The target is NrdI, the class Ib ribonucleoside-diphosphate reductase assembly flavoprotein from Bacillaceae.

Target sequence: MTLIAYYSKTGNTRRFVDKLDQSAVEITPGLTLEQPFVLVTPTYNFGQVPLEVTEFLYRNGDHLTAVIGAGNRVWADNYARAGRLVAEQYNVPLLGEIELAGTTQETENIRERLRLLDD

Starting minibinder sequence: PSARTLHRIASRLARRLMRAIKNGASPEEKDRIFRQLVRVMRQAVETNSDKLFDFLEDVLENYESKMGLTPEQKRQKREVLERIEEKRRAR

Modelled complex:
Amino acid sequence: MTLIAYYSKTGNTRRFVDKLDQSAVEITPGLTLEQPFVLVTPTYNFGQVPLEVTEFLYRNGDHLTAVIGAGNRVWADNYARAGRLVAEQYNVPLLGEIELAGTTQETENIRERLRLLDD
Amino acid sequence: PSARTLHRIASRLARRLMRAIKNGASPEEKDRIFRQLVRVMRQAVETNSDKLFDFLEDVLENYESKMGLTPEQKRQKREVLERIEEKRRAR
Repeated sequence: MTLIAYYSKTGNTRRFVDKLDQSAVEITPGLTLEQPFVLVTPTYNFGQVPLEVTEFLYRNGDHLTAVIGAGNRVWADNYARAGRLVAEQYNVPLLGEIELAGTTQETENIRERLRLLDD
Repeated sequence: PSARTLHRIASRLARRLMRAIKNGASPEEKDRIFRQLVRVMRQAVETNSDKLFDFLEDVLENYESKMGLTPEQKRQKREVLERIEEKRRAR
């Protein structure tokens, strides 16, 4: 069973995570985790990692195992950039990118990849 | 206009506002584009499309994070978001 840690300011990422049927925790100030987790992060500020995610990872990044990036294609080259930045910085796999709350296909692809991580 | 058409119009306005912010446009020019965008968003909410709701929420968050909204712009944003929530609850 994979633990999901996520941040969601608009609700899009929360709605996506709810579809994954995994144990999940919303990132709040000061949250610490003592077990491996997969991050789901939106992209704000025209392509940036949310500050709340950056601060959480500063404390908990040693437990990060993979990233799922959310974005909005309206922002072109900045689409889902936060997930790519985190995966590169922490040298962990990027499991996928989803648009907003995720399409049915994006969600099913992510579920499949999460199952493979549990193996 | 259809949800697809409104999505396309809103996307073009969102990119125009993003470029205006990046290029240091005046507050008046940014507000003009913002008001046009909100006008389209109000129409878009009435199409009752989940994809469009998700899109509008993201777009509005990016501007508040990036440009610092005036009190009137915050009120306009809040009104759009509250209407989206009303539509979702009615389902």

All structures and binding effects described here are computed predictions, not measurements.

The first mutant carries D58T and E61M, and its predicted affinity is far lower than that of the starting design, which remains the incumbent. In that design, binder Asp58 hydrogen-bonds to target Asn72 and Trp75, and its helix 3 neighbour Glu61 forms a salt bridge with target Lys9. Without these carboxylates the binder cannot be placed reliably, which suggests that at least one helps to position it.

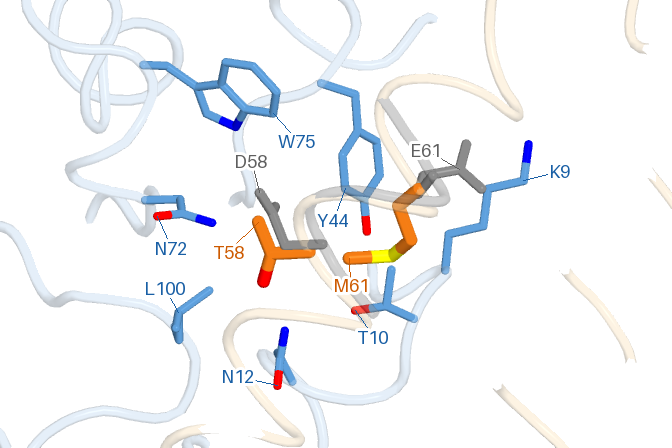
D58T and E61M laid onto the earlier pose, with old side chains gray, new ones orange, and target residues, including Lys9, Asn72 and Trp75, blue. In every panel, a dashed line is a polar contact in that particular model; only those that persist from model to model count as bonds in the text.

If the binder undergoes M18F and N62L, the complex is expected to form far less readily. Binder Met18, in helix 1, originally rests against target Phe46 and Trp75, while binder Asn62 hydrogen-bonds to the backbone of target Asn45 and Phe46. A leucine side chain cannot make those bonds and phenylalanine may crowd the site, but the mutant's placement is too uncertain to tell.

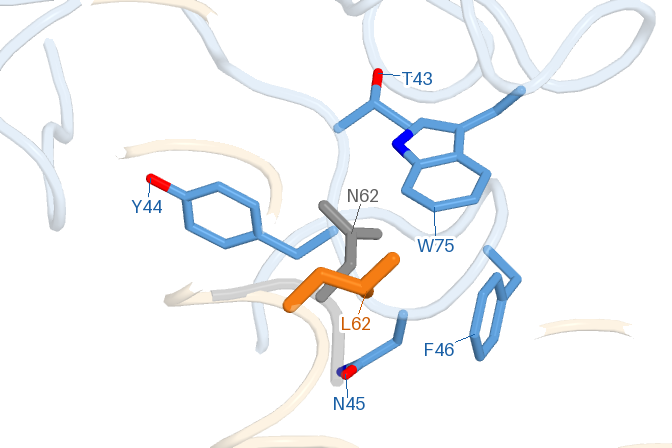
N62L beside target Tyr44, Asn45, Phe46 and Trp75.

In models of the complex, the F55T/E57H mutant binds less favorably than the incumbent. Binder Phe55 lies against target Asn72 and Val74, which the smaller threonine only grazes. Binder His57 contacts target Thr10 but lacks the glutamate's salt bridge to target Arg15. A new bridge from binder Lys51 to target Glu99 apparently does not compensate.

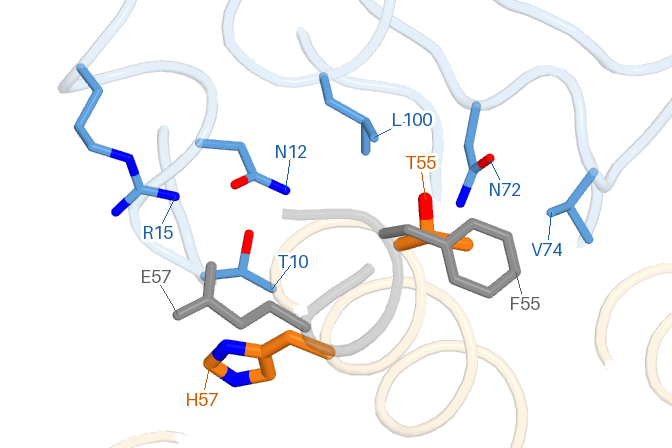
F55T and E57H with target Thr10, Arg15, Asn72 and Val74.

For D54P with D58M, the prediction is a large loss of affinity. Binder Asp54 normally pairs with target Arg15 and makes a backbone hydrogen bond to target Asn12. With both aspartates replaced, the binder shifts to another surface, around target Val86 and Tyr90. The lost polar contacts probably help to specify the original site.

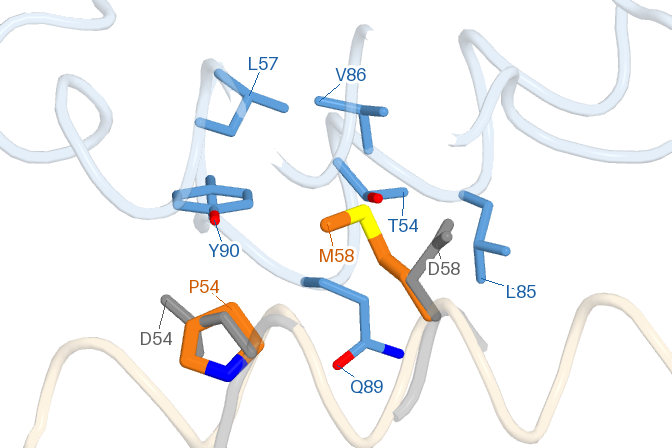
D54P and D58M, with the old binder laid onto the new pose, near target Leu85, Val86, Gln89 and Tyr90.

The Y63F/R88K mutant's computed affinity is about the same as the incumbent's, and neither mutation is kept. Binder Phe63 meets target Phe46 and Trp75 as tyrosine does, so the hydroxyl seems dispensable. In helix 4, binder Lys88 still places a positive charge near target Arg15.

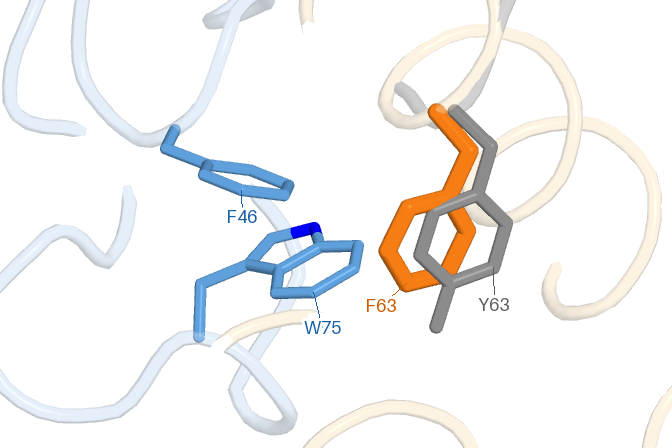
Y63F beside target Phe46 and Trp75.

With E57L and R88K, the complex is predicted to form about as readily, and the incumbent stands. Binder Leu57 trades the salt bridge with target Arg15 for contact with target Thr10, while binder Lys88 makes no consistent contact. Either the bridge contributes little, or reduced repulsion at position 88 offsets its loss.

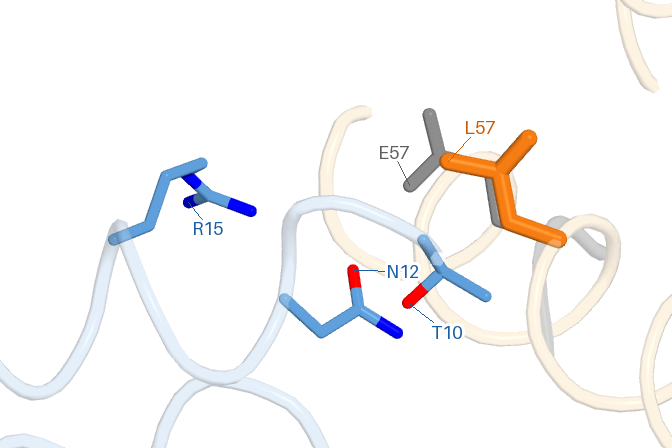
E57L near target Thr10, Asn12 and Arg15.

As modelled, the M18E/N62V mutant binds less favorably than the incumbent. Both new side chains still touch target Phe46 and Trp75, and the binder's own Arg15 gains a hydrogen bond to the backbone of target Val74. However, valine forfeits the asparagine's bonds to the target backbone, and glutamate puts a charge against aromatic rings. Either could explain the decline.

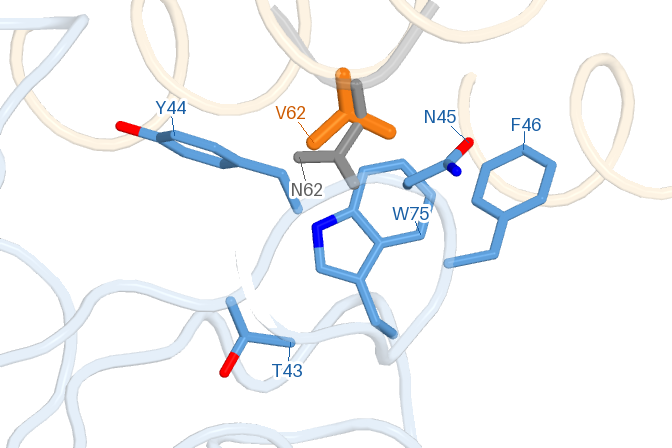
N62V with target Tyr44, Asn45, Phe46 and Trp75.

For A14W with K66E, the computed outcome is a large drop in affinity. Binder Trp14 reaches target Val74 and Trp75, which alanine only brushes, and binder Glu66 touches target Asn45 as well as Phe46. Elsewhere, binder Ile21 and Val59 lose target Phe46 and Trp75, respectively, and the salt bridge to target Lys9 breaks. The bulky indole or the charge reversal may displace these neighbours.

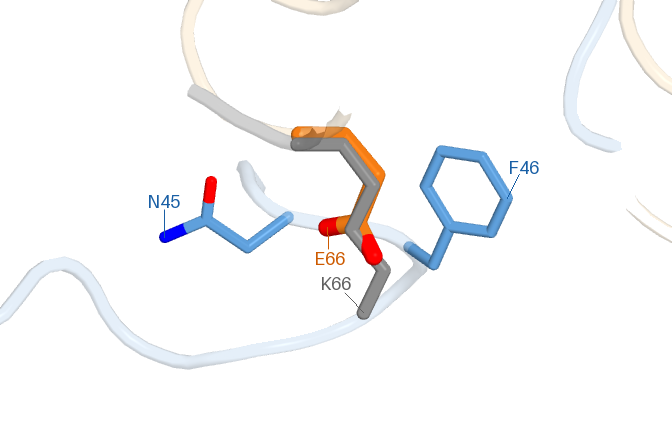
K66E beside target Asn45 and Phe46.

The V59F/Y63D mutant's predicted affinity is far below the incumbent's. Binder Phe59 retains the valine's contact with target Trp75, but binder Asp63 keeps only target Phe46, and binder Asp58 loses its hydrogen bond to that tryptophan. Added bulk, a poorly solvated carboxylate, or both may disturb this aromatic patch.

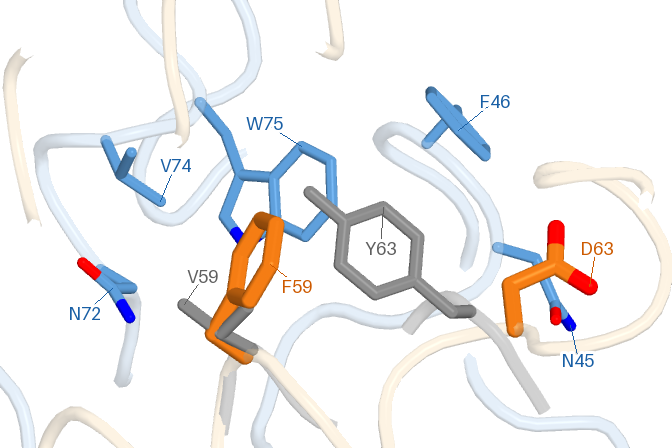
V59F and Y63D with target Phe46, Asn72 and Trp75.

If the binder takes M18G and D54N, the complex is expected to form about as readily, so the incumbent is retained. Binder Gly18 gives up most of the methionine's aromatic contact, and binder Ile21 also leaves target Phe46. Binder Asn54 preserves the contacts with target Asn12 and Leu100 and hydrogen-bonds to target Arg15, suggesting that this position needs no charge.

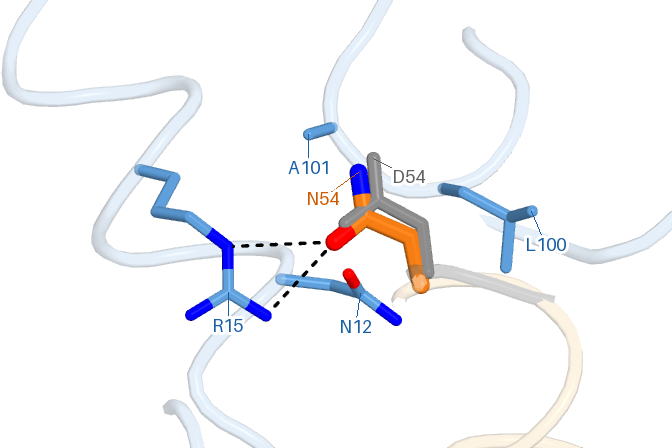
D54N near target Asn12, Arg15 and Leu100.

In the modelled complex, the S65Q/K66A mutant binds more favorably and becomes the incumbent. Binder Ser65 scarcely reaches target Asn45, whereas the longer glutamine lies against target Tyr44. Binder Ala66 keeps the lysine's contact with target Phe46. The gain may reflect added packing or removal of a flexible, charged side chain, and it comes despite the loss of binder Glu61's salt bridge to target Lys9.

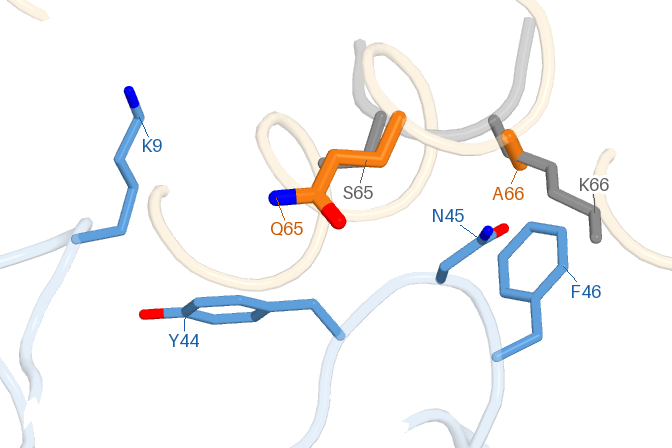
S65Q and K66A with target Lys9, Tyr44, Asn45 and Phe46.

For Y63W with Q65F, a loss of affinity is predicted relative to the new incumbent. Binder Trp63 touches target Trp75 but no longer Phe46, and binder Phe65 meets target Asn45 instead of Tyr44. Binder Asn62 also loses that tyrosine, so the larger rings seem to fit this surface less well.

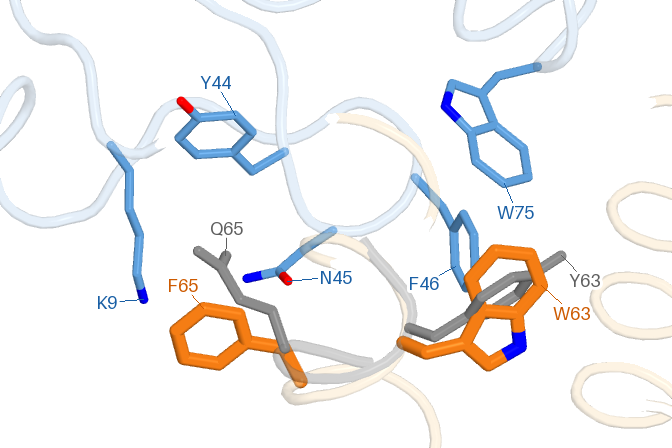
Y63W and Q65F beside target Tyr44, Asn45, Phe46 and Trp75.

The E61T/Y63I mutant's computed affinity roughly matches the incumbent's, and it is not adopted. Binder Thr61 covers target Lys9, Thr10 and Tyr44 as glutamate does. Binder Ile63 has no stable contact and binder Asn62 releases target Phe46, but new contacts from binder Ala14 to target Trp75 and binder Gln65 to target Lys9 may compensate.

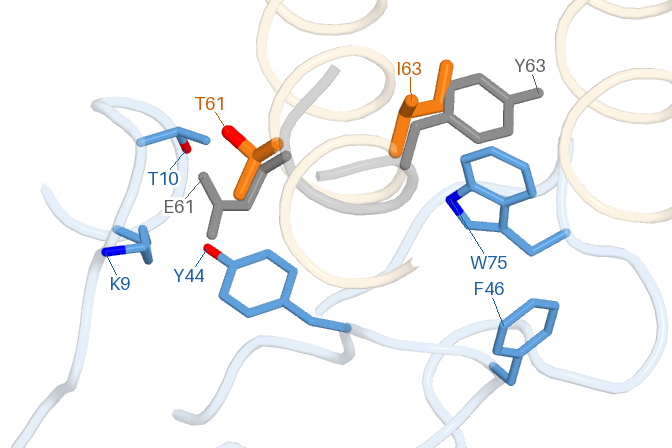
E61T and Y63I with target Lys9, Thr10, Tyr44, Phe46 and Trp75.

With F55S and R88Y, the complex is predicted to form far less readily. Serine removes the ring that covers target Asn72 and Val74, tyrosine removes a positive charge near target Arg15, and no dependable binding geometry emerges. The decline with F55T also points to a need for hydrophobic bulk at binder position 55, although neither mutant isolates it.

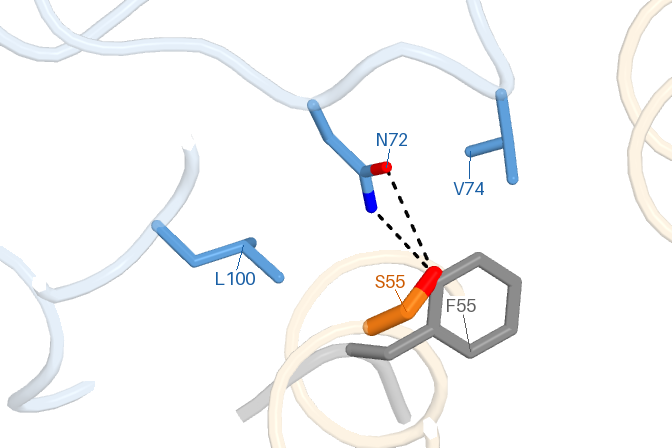
F55S near target Asn72, Val74 and Leu100.

Modelled with the target, the D54N/Q65T mutant binds about as favorably as the incumbent, which stays. Binder Asn54 again replaces the salt bridge to target Arg15 with a hydrogen bond. Binder Thr65 contacts target Asn45 in place of Tyr44, and binder Glu61 regains its bridge to target Lys9, without net benefit.

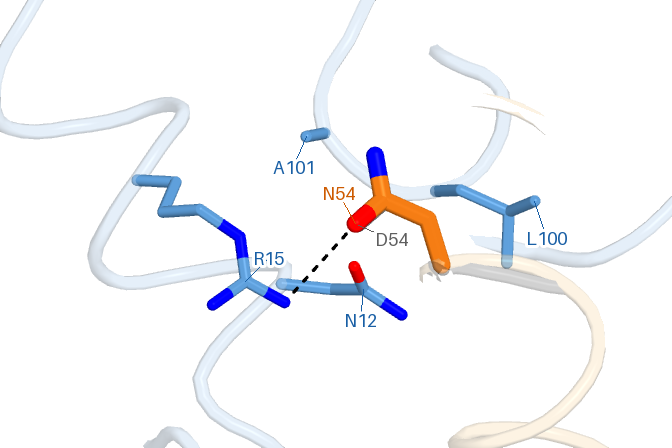
D54N beside target Asn12, Arg15, Leu100 and Ala101.

For M18Q with D54N, the prediction is a gain of affinity, and both mutations are carried forward. Binder Gln18, uncharged and similar to methionine in length, stays against target Phe46 and Trp75, while binder Asn54 hydrogen-bonds to target Arg15. Binder Ala14 now meets target Val74 and Trp75, and binder Leu17 meets target Phe46, although binder Tyr63 leaves both rings. Closer engagement of helix 1 may explain the gain. The earlier neutral pairs containing D54N hint at a role for Gln18, but it is not tested alone.

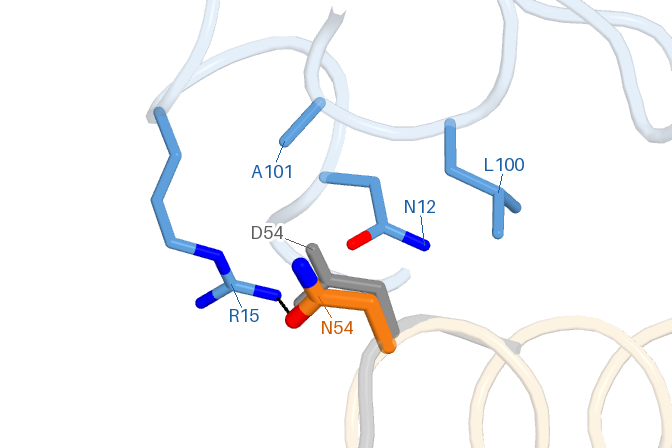
D54N with target Asn12, Arg15, Leu100 and Ala101.

The Q18G/Q65T mutant's predicted affinity is far lower than that of this incumbent. Binder Gly18 hardly reaches target Phe46, and binder Ala14, Leu17 and Phe55 lose contacts with target Val74, Phe46 and Leu100, respectively. Binder Thr65 exchanges packing against target Tyr44 and Asn45 for a hydrogen bond to the latter's backbone. Gly18 and Thr65 are each tolerated in earlier mutants, so the cost seems to depend on their combination or on the surrounding sequence.

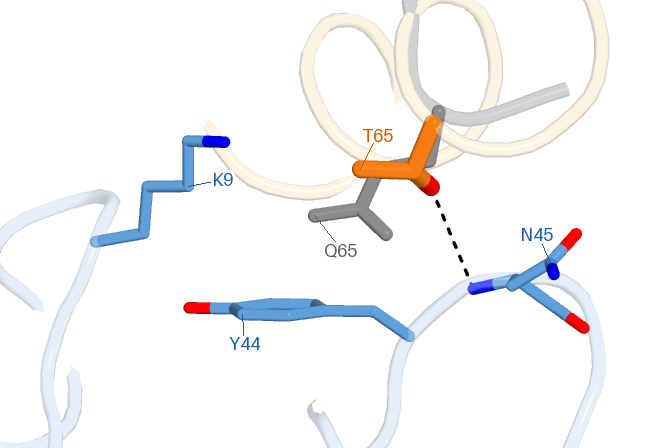
Q65T near target Lys9, Tyr44 and Asn45.

The best design overall carries M18Q, D54N, S65Q and K66A. Its interface is modelled with confidence, and it is predicted to bind far better than the starting design.

Final sequence: PSARTLHRIASRLARRLQRAIKNGASPEEKDRIFRQLVRVMRQAVETNSDKLFNFLEDVLENYEQAMGLTPEQKRQKREVLERIEEKRRAR

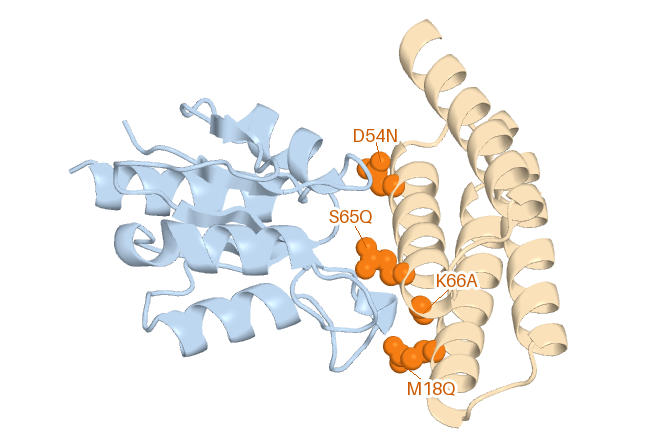
The final complex, with the target pale blue, the binder pale orange, and side chains that differ from the start as orange spheres.

The predictions favor a binder that surrounds target Phe46 and Trp75 with small or medium-sized uncharged side chains: Ala14, Leu17, Gln18 and Ile21 from helix 1, and Val59 and Ala66 from helix 3. They also favor specific polar partners, with binder Asp58 bonding to target Asn72 and Trp75, binder Asn62 to the backbone of target Asn45 and Phe46, and binder Asn54 or Asp54 to target Asn12 and Arg15. A hydrophobic ring at binder position 55 suits the patch around target Val74, and glutamine at 65 reaches target Tyr44. The salt bridges from binder positions 57 and 61 and the ring at 63 appear replaceable.

Because the mutations come in pairs, these preferences are inferences. On that basis, the predictions disfavor small polar residues at binder position 55, loss of the hydrogen-bonding groups at 58 and 62, and larger rings or new negative charges around target Phe46 and Trp75.